Client: The target is a pentapeptide repeat-containing protein from an unclassified Microcoleus, and the site is a run of loops near the start of the chain. The binder is a 90-residue minibinder.

Target sequence: MSTLTLASTDLSGSVLIGARISNSNFRKANLTNTNLDGADLRFSDLRDANLSNANLRNANMDGASLDRASMAGTTMSDGRKNQ

Starting binder: GEEVLMKIYVYKKGSKEPILKIRIVFNKNTGKYRTPLEPDPKQAIHDAKVFQLAAQIGLAYEDREEREKLLKKLVKYLKEEEGLDVEVEQ

Here is the predicted structure of the unmutated complex.
């Protein structure tokens, strides 16, 4: 698959608990209502992605790019819910 | 509003319980396709390649040739690289 393989895709509502998705391209992807608990997102490109109401509890976001991502209602890696 | 267009069930060999359910759904109200993934958390397929191919089928759903090519790639990958059984319903 190309370097843009997850860009602009719609994975909303997916269960991605513990997913190994480091170094992945999610630009403009729809990740609304996803369960990303414990997912490995290190160095992933999430610019312009929609993470509204996603669960990122325990996710590893080190080095991830989140510029302009939508995060309303998202549970952050530390368990706090974003407004 | 959502119509299920394709279901893909993934099994460990000899198992009757899927370890991954993939659906491609169409929302008539929004005109958009989604690809919800439902792995068994205890037997997780955590492979981004599987997620990538499944999502690309949804993105390309209206292009029959590309959809079929991607579906064949996904099924082949699951069978050959992961050693899993795959059932497709359309």
């Amino acid at each position: 698959m190309s370097t843009l393989t997850l860009a602009s895709t719609d994975l909303s509502g997916s269960v991605l608990i513990g997913a190994r998705i480091s170094n992945s391209n999610f630009r403009k992807a729809n990740l609304t209502n996803t369960n990303l608990d414990g997912a490995d997102l290190r160095f992933s490109d999430l610019r312009d992605a929609n993470l509204s109401n996603a669960n990122l509890r325990n996710a590893n976001m080190d080095g991830a790019s989140l510029d302009r991502a939508s995060m309303a209602g998202t549970t952050m890696s530390d368990g706090r819910k974003n407004q | 509003g959502e119509e299920v267009l394709m279901k893909i069930y993934v099994y460990k060999k000899g198992s009757k319980e899927p370890i991954l359910k993939i659906r491609i759904v169409f929302n008539k109200n929004t005109g958009k396709y989604r690809t919800p993934l439902e792995p068994d958390p205890k037997q997780a397929i955590h492979d981004a390649k599987v997620f990538q191919l499944a999502a690309q089928i949804g993105l390309a759903y209206e292009d029959r040739e590309e959809r079929e090519k991607l579906l064949k790639k996904l099924v082949k990958y699951l069978k050959e690289e992961e050693g899993l059984d795959v059932e497709v319903e359309q």

Consultant: Every structure and outcome we discuss is computed, and none comes from a binding experiment. Each round mutates the parent sequence, meaning the best binder so far, and is judged against it.

Client: Binder Tyr33, on strand 3, grazes target Asp10. Is the effect of Tyr33→Ser on affinity positive, negative, or null?

Consultant: Negative, by prediction. The variant cannot be placed reliably on the target. With so little direct contact, the ring may matter more for supporting the binder's own fold.

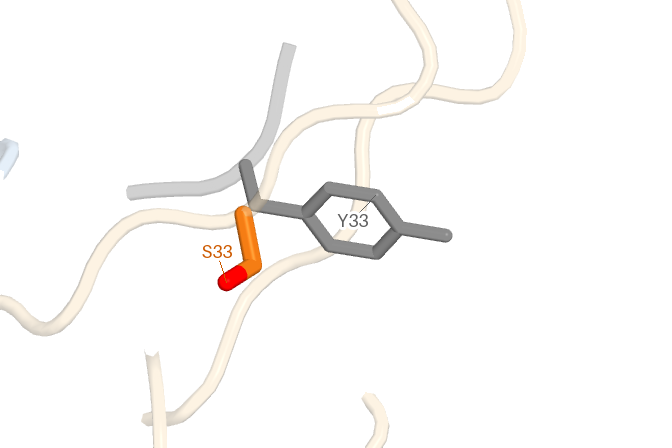
Tyr33→Ser, with the old side chain gray and the new one orange; target residues, otherwise blue, are too distant to draw. The close-ups each come from a single predicted structure, whose polar contacts are dashed; the text counts only contacts that most of the models share.

Client: Binder Phe26, on strand 2, has no lasting contact with the target. Does Phe26→Tyr improve complementarity?

Consultant: No, predicted binding is about the same. Tyrosine makes no steady contact either, which probably explains why the extra hydroxyl matters little. The parent keeps phenylalanine.

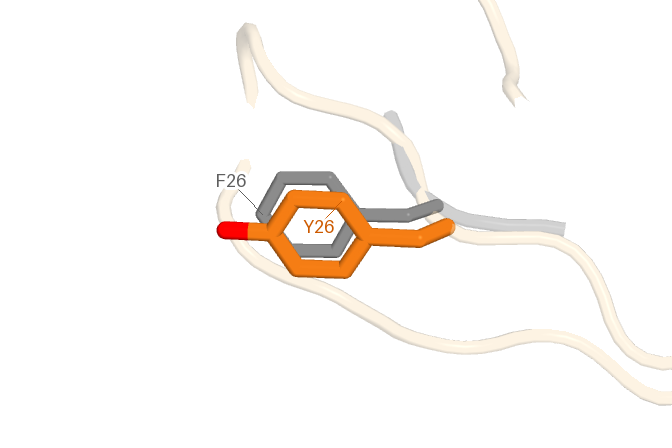
Phe26→Tyr, with no target residue near enough to show.

Client: Binder Gln52, on helix 1, hydrogen-bonds to target Thr5 and rests against Thr5 and Leu6. Predict the consequence of Gln52→Asn for target engagement.

Consultant: Probably weaker engagement, with no dependable bound arrangement. Asparagine holds the same amide one carbon closer to the backbone, perhaps misplacing it for that hydrogen bond.

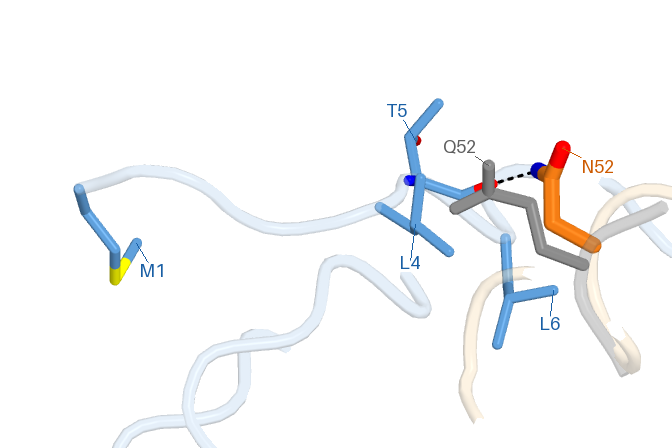
Gln52→Asn beside target Met1, Leu4, Thr5 and Leu6.

Client: The backbone of binder Thr35, on strand 3, hydrogen-bonds to target Ser14 and the backbone of Asp10. How does Thr35→Ile alter recognition?

Consultant: Recognition is predicted to worsen, and the binder's placement becomes uncertain. Isoleucine could make the same backbone bonds, so its extra bulk or missing hydroxyl may be responsible.

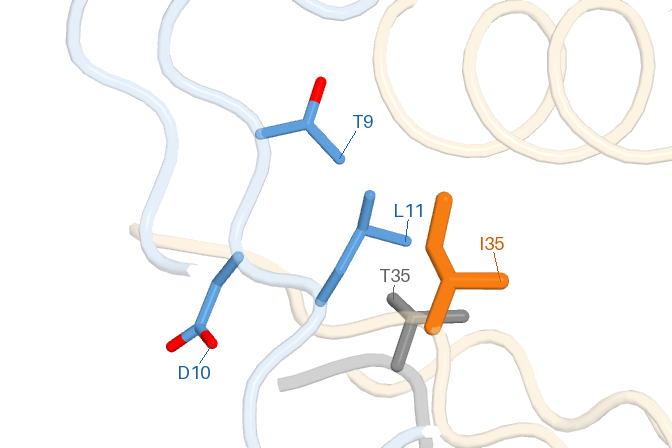
Thr35→Ile with target Thr9, Asp10 and Leu11.

Client: On binder helix 1, Gln56 lies against target Thr5, and Leu59 brushes target Ser8. What is the effect of Gln56→Thr/Leu59→Asn on affinity?

Consultant: It is computed to be negative, and no convincing complex emerges. These smaller polar side chains may cover the target loop less well, but neither mutation can be blamed individually.

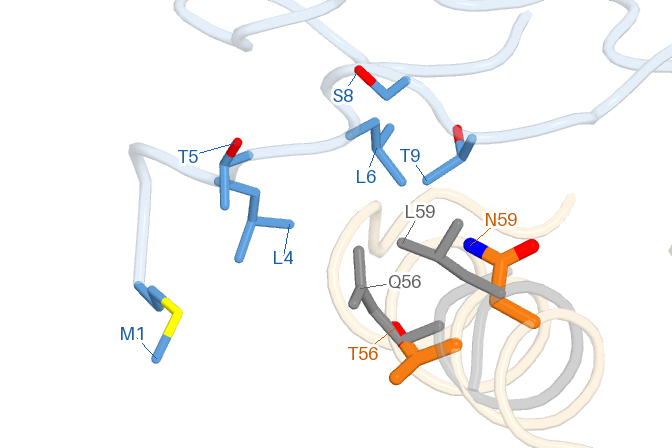
Gln56→Thr/Leu59→Asn near target Leu4, Thr5, Leu6, Ser8 and Thr9.

Client: With binder Gln56 still against target Thr5, does Gln56→Tyr improve the fit?

Consultant: No, modelled binding is essentially unchanged. Tyrosine hydrogen-bonds to the backbone of target Thr5, apparently an even trade for glutamine's packing. The starting design remains the parent.

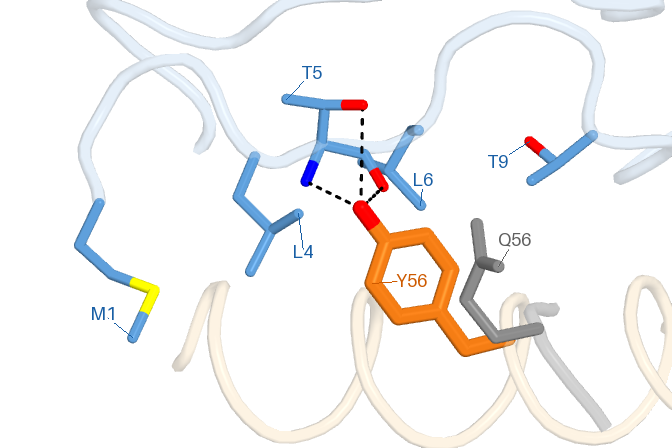
Gln56→Tyr with target Met1, Leu4, Thr5, Leu6 and Thr9.

Client: Binder Gln52 has its hydrogen bond to target Thr5 and its packing against Thr5 and Leu6. What does Gln52→Ser mean for engagement?

Consultant: Much stronger predicted engagement, so this becomes the parent sequence. Serine nestles against target Leu4, Thr5 and Leu6 and hydrogen-bonds to the Thr5 backbone. Since asparagine fares poorly, shortening alone is no explanation; a compact hydroxyl may let the helix sit close while still bonding.

Elsewhere, binder Pro39 shifts from target Val15 to Leu16. Binder Glu38 and Pro41 pick up target Val15 and Ile17, respectively, while binder Phe51 leaves target Ala19.

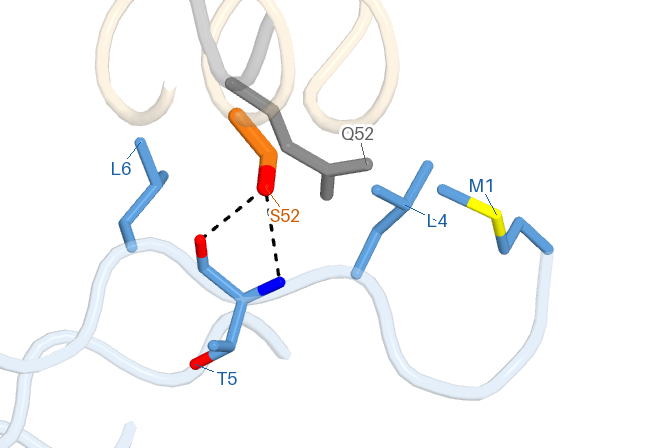
Gln52→Ser beside target Met1, Leu4, Thr5 and Leu6.

Client: Binder Arg34, on strand 3, leans on target Asp10 and hydrogen-bonds to the Ser12 backbone. In a binder loop, Ala44 bonds through its backbone to target Arg20. How does Arg34→Ala/Ala44→Leu alter recognition?

Consultant: Predicted recognition worsens sharply. Binder Ala34 still touches target Asp10 but loses the Ser12 bond, and binder Leu44 makes no lasting contact. Packing around target Val15 and Leu16 also rearranges. The lost hydrogen bonds and the missing positive charge near Asp10 are plausible causes, though the two mutations cannot be separated.

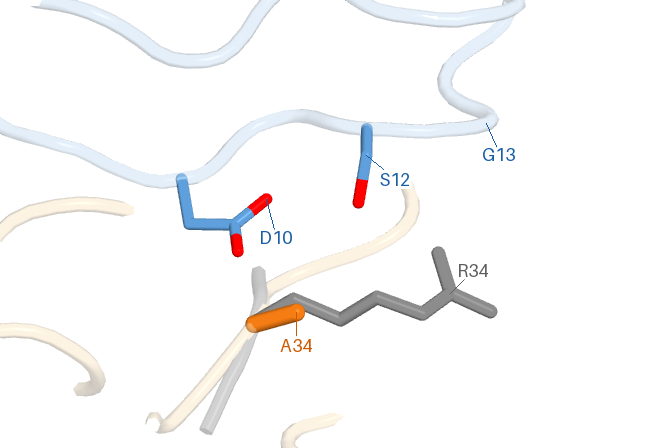
Arg34→Ala with target Asp10, Ser12 and Gly13.

Client: Binder Pro39, on strand 3, now sits against target Leu16. Predict the consequence of Pro39→Met for engagement.

Consultant: Far stronger engagement is expected, and the mutation joins the parent. Methionine contacts target Leu16 and Ala19 and forms a backbone-to-backbone hydrogen bond with Val15. Binder Leu59 also gains target Thr9. Proline lacks a backbone NH, so replacing it probably extends the strand's pairing while adding a flexible nonpolar side chain.

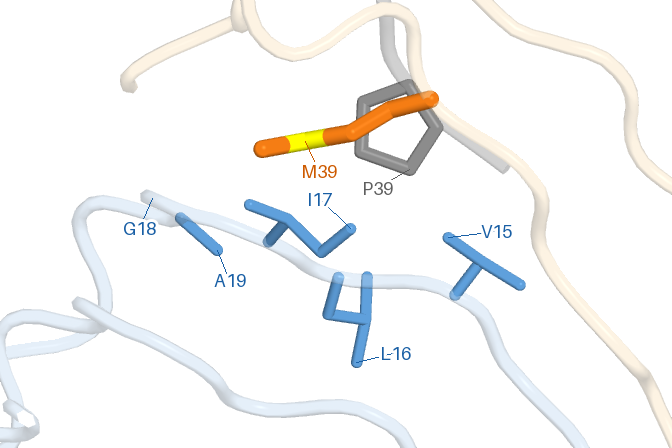
Pro39→Met alongside target Val15 through Ala19.

Client: Binder Glu38, on strand 3, contacts target Val15, and binder Phe51, on helix 1, covers target Leu16 and Ile21. Is Glu38→Ser/Phe51→Gly positive, negative, or null for affinity?

Consultant: Strongly negative in the prediction, with no trustworthy placement on the target. Glycine removes a large nonpolar surface and tends to loosen helices, a likely cause, although the serine may contribute.

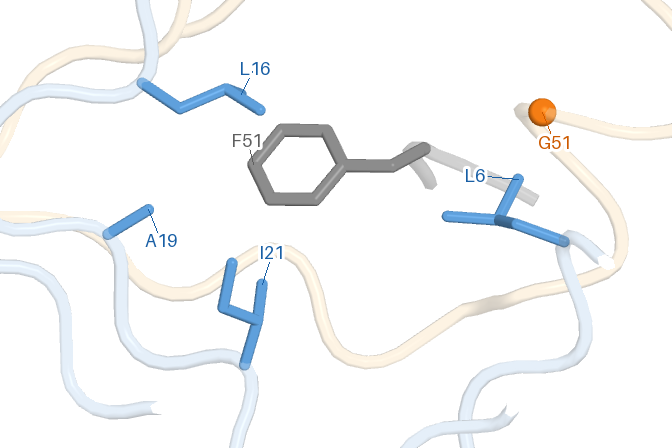
Phe51→Gly with target Leu6, Leu16, Ala19 and Ile21.

Client: Binder Tyr33 still only skims target Asp10. Does Tyr33→Asp improve complementarity?

Consultant: No, predicted binding worsens greatly, and the bound arrangement is unresolved. Aspartate may repel target Asp10, but uncharged serine also does poorly here, suggesting that losing the ring is itself costly.

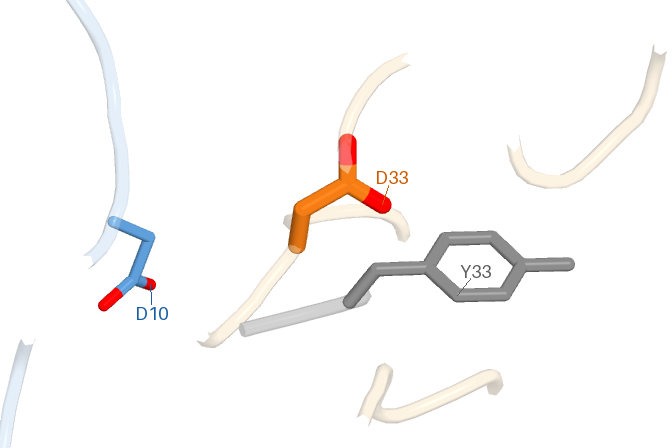
Tyr33→Asp near target Asp10, with the variant laid onto the earlier design's pose.

Client: Binder Ala55, on helix 1, meets target Thr9 and Leu11. What do you expect of Ala55→Ile for engagement?

Consultant: Probably much weaker engagement. No reliable complex is predicted. Alanine's methyl group seems to occupy a tight space, where branched isoleucine would push the helix away.

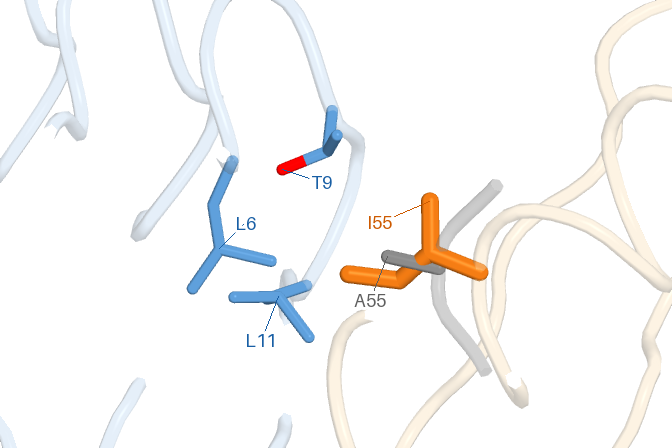
Ala55→Ile with target Leu6, Thr9 and Leu11.

Client: Further along that helix, binder Leu59 rests on target Ser8 and Thr9. How does Leu59→Glu alter recognition?

Consultant: Modelled recognition is far worse. Glutamate only grazes target Ala7, Ser8 and Thr9. Binder Gln56 loses a hydrogen bond to the target's Thr5 backbone, although binder Phe51 gains target Leu6. A carboxylate probably prefers water to this uncharged patch.

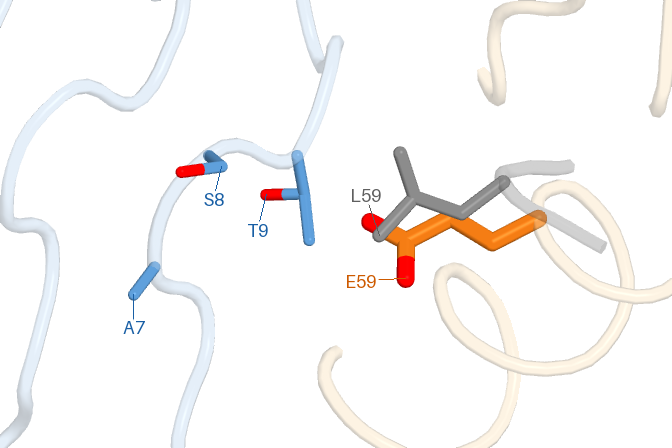
Leu59→Glu beside target Ala7, Ser8 and Thr9.

Client: Binder His46, in a loop, lies against target Arg20. Binder Ser52 bonds to the target's Thr5 backbone and touches Leu6. Which way does His46→Met/Ser52→Asn move affinity?

Consultant: Steeply downward, by prediction. Binder Met46 scarcely reaches target Arg20, binder Asn52 only brushes target Leu4 through Leu6, and binder Leu37 loses target Leu11 and Leu16. Losing serine's hydrogen bond is a reasonable suspect, but this round does not isolate it.

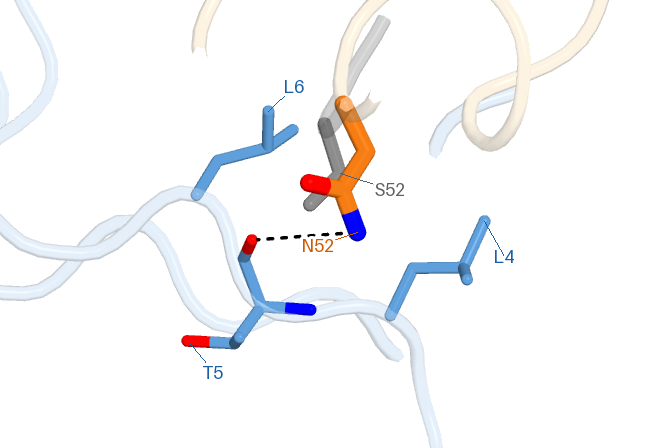
Ser52→Asn with target Leu4, Thr5 and Leu6.

Client: The parent's Ser52 keeps those contacts with target Thr5 and Leu6. Does Ser52→Tyr improve complementarity?

Consultant: No, computed binding is much worse. Tyrosine lies against target Leu4 and Thr5 without the backbone hydrogen bond, and binder Gln56 loses its bond there too. Binder Leu37 leaves target Leu16, while binder Phe51 gains target Ala19. The ring probably crowds a spot that suits a small hydroxyl-bearing residue.

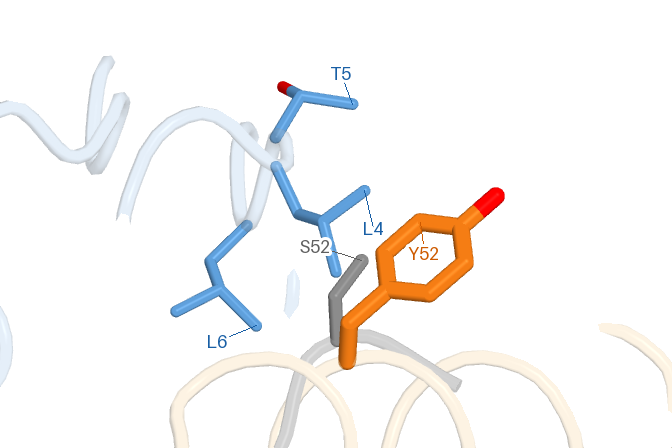
Ser52→Tyr with target Leu4, Thr5 and Leu6.

Client: Binder Pro36, on strand 3, lightly touches target Ser12 and Ser14, while binder Phe51 covers target Leu16 and Ile21. Predict the consequence of Pro36→Val/Phe51→Ile.

Consultant: Stronger engagement is predicted, and both mutations enter the parent. Valine only skims target Ser12 through Ser14, whereas isoleucine fits against target Leu6, Leu11 and Leu16. Binder Thr35 gains packing with target Leu11 and a backbone bond to Ser14, and binder His46 pairs backbones with target Arg20. Binder Leu37, Glu38 and Met39 give up packing against target Leu11, Val15 and Ala19, respectively.

Isoleucine may match the leucine cluster better, and valine suits a strand better than proline does, so either or both could be responsible.

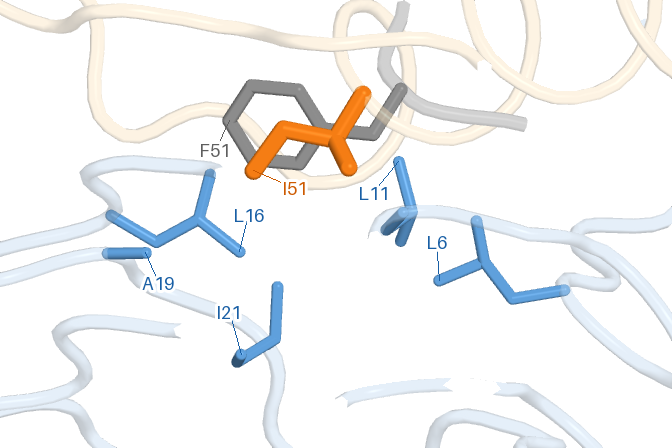
Phe51→Ile among target Leu6, Leu11, Leu16, Ala19 and Ile21.

Client: Binder Glu38 now just brushes target Val15. How does Glu38→Gln alter recognition?

Consultant: Predicted recognition is about the same. Glutamine touches target Val15 just as lightly, suggesting that the charge matters little here. The parent keeps glutamate.

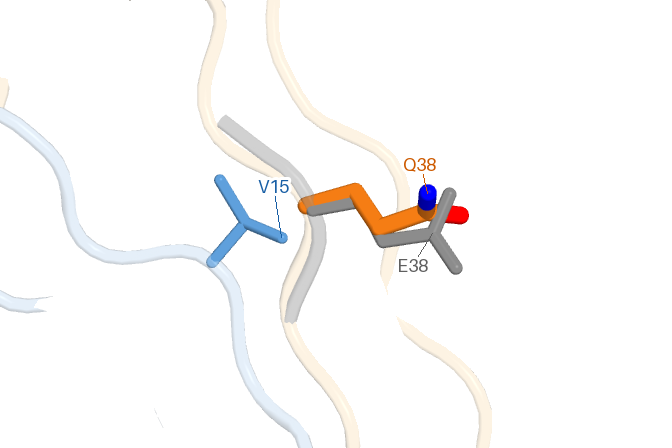
Glu38→Gln beside target Val15.

Client: Which design comes out best overall?

Consultant: The one carrying Pro36→Val/Pro39→Met/Phe51→Ile/Gln52→Ser. It is predicted to be far better than the start, and its interface is modelled with confidence.

Final binder: GEEVLMKIYVYKKGSKEPILKIRIVFNKNTGKYRTVLEMDPKQAIHDAKVISLAAQIGLAYEDREEREKLLKKLVKYLKEEEGLDVEVEQ

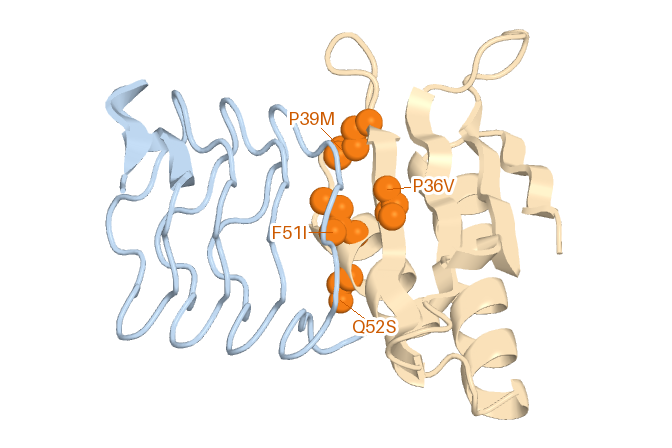
The whole final complex, with the target pale blue, the binder pale orange and side chains that differ from the start as orange spheres.

Client: What does this target want from a binder?

Consultant: The predictions favor a strand that hydrogen-bonds along the target's loops. The backbones of binder Thr35, Leu37 and Met39 engage target Asp10, Ser14 and Val15, with threonine preferred over isoleucine at 35 and methionine over proline at 39. On either side, binder Arg34 holds target Asp10 and Ser12, while binder His46 and Ala48 pair with the backbone of target Arg20, though no single mutation tests these residues.

On the binder's helix, they favor a nonpolar side chain at 51 facing the target's leucines, serine at 52 bonding to the target's Thr5 backbone, small alanine at 55 and leucine at 59. Binder positions 26, 38 and 56 tolerate the single substitutions tried.

They argue against replacing binder Tyr33 with a small polar or acidic residue, putting asparagine or tyrosine at 52, adding bulk at 55, or placing a negative charge at 59. Glycine at 51 also looks unfavorable, although that evidence comes from a paired mutation.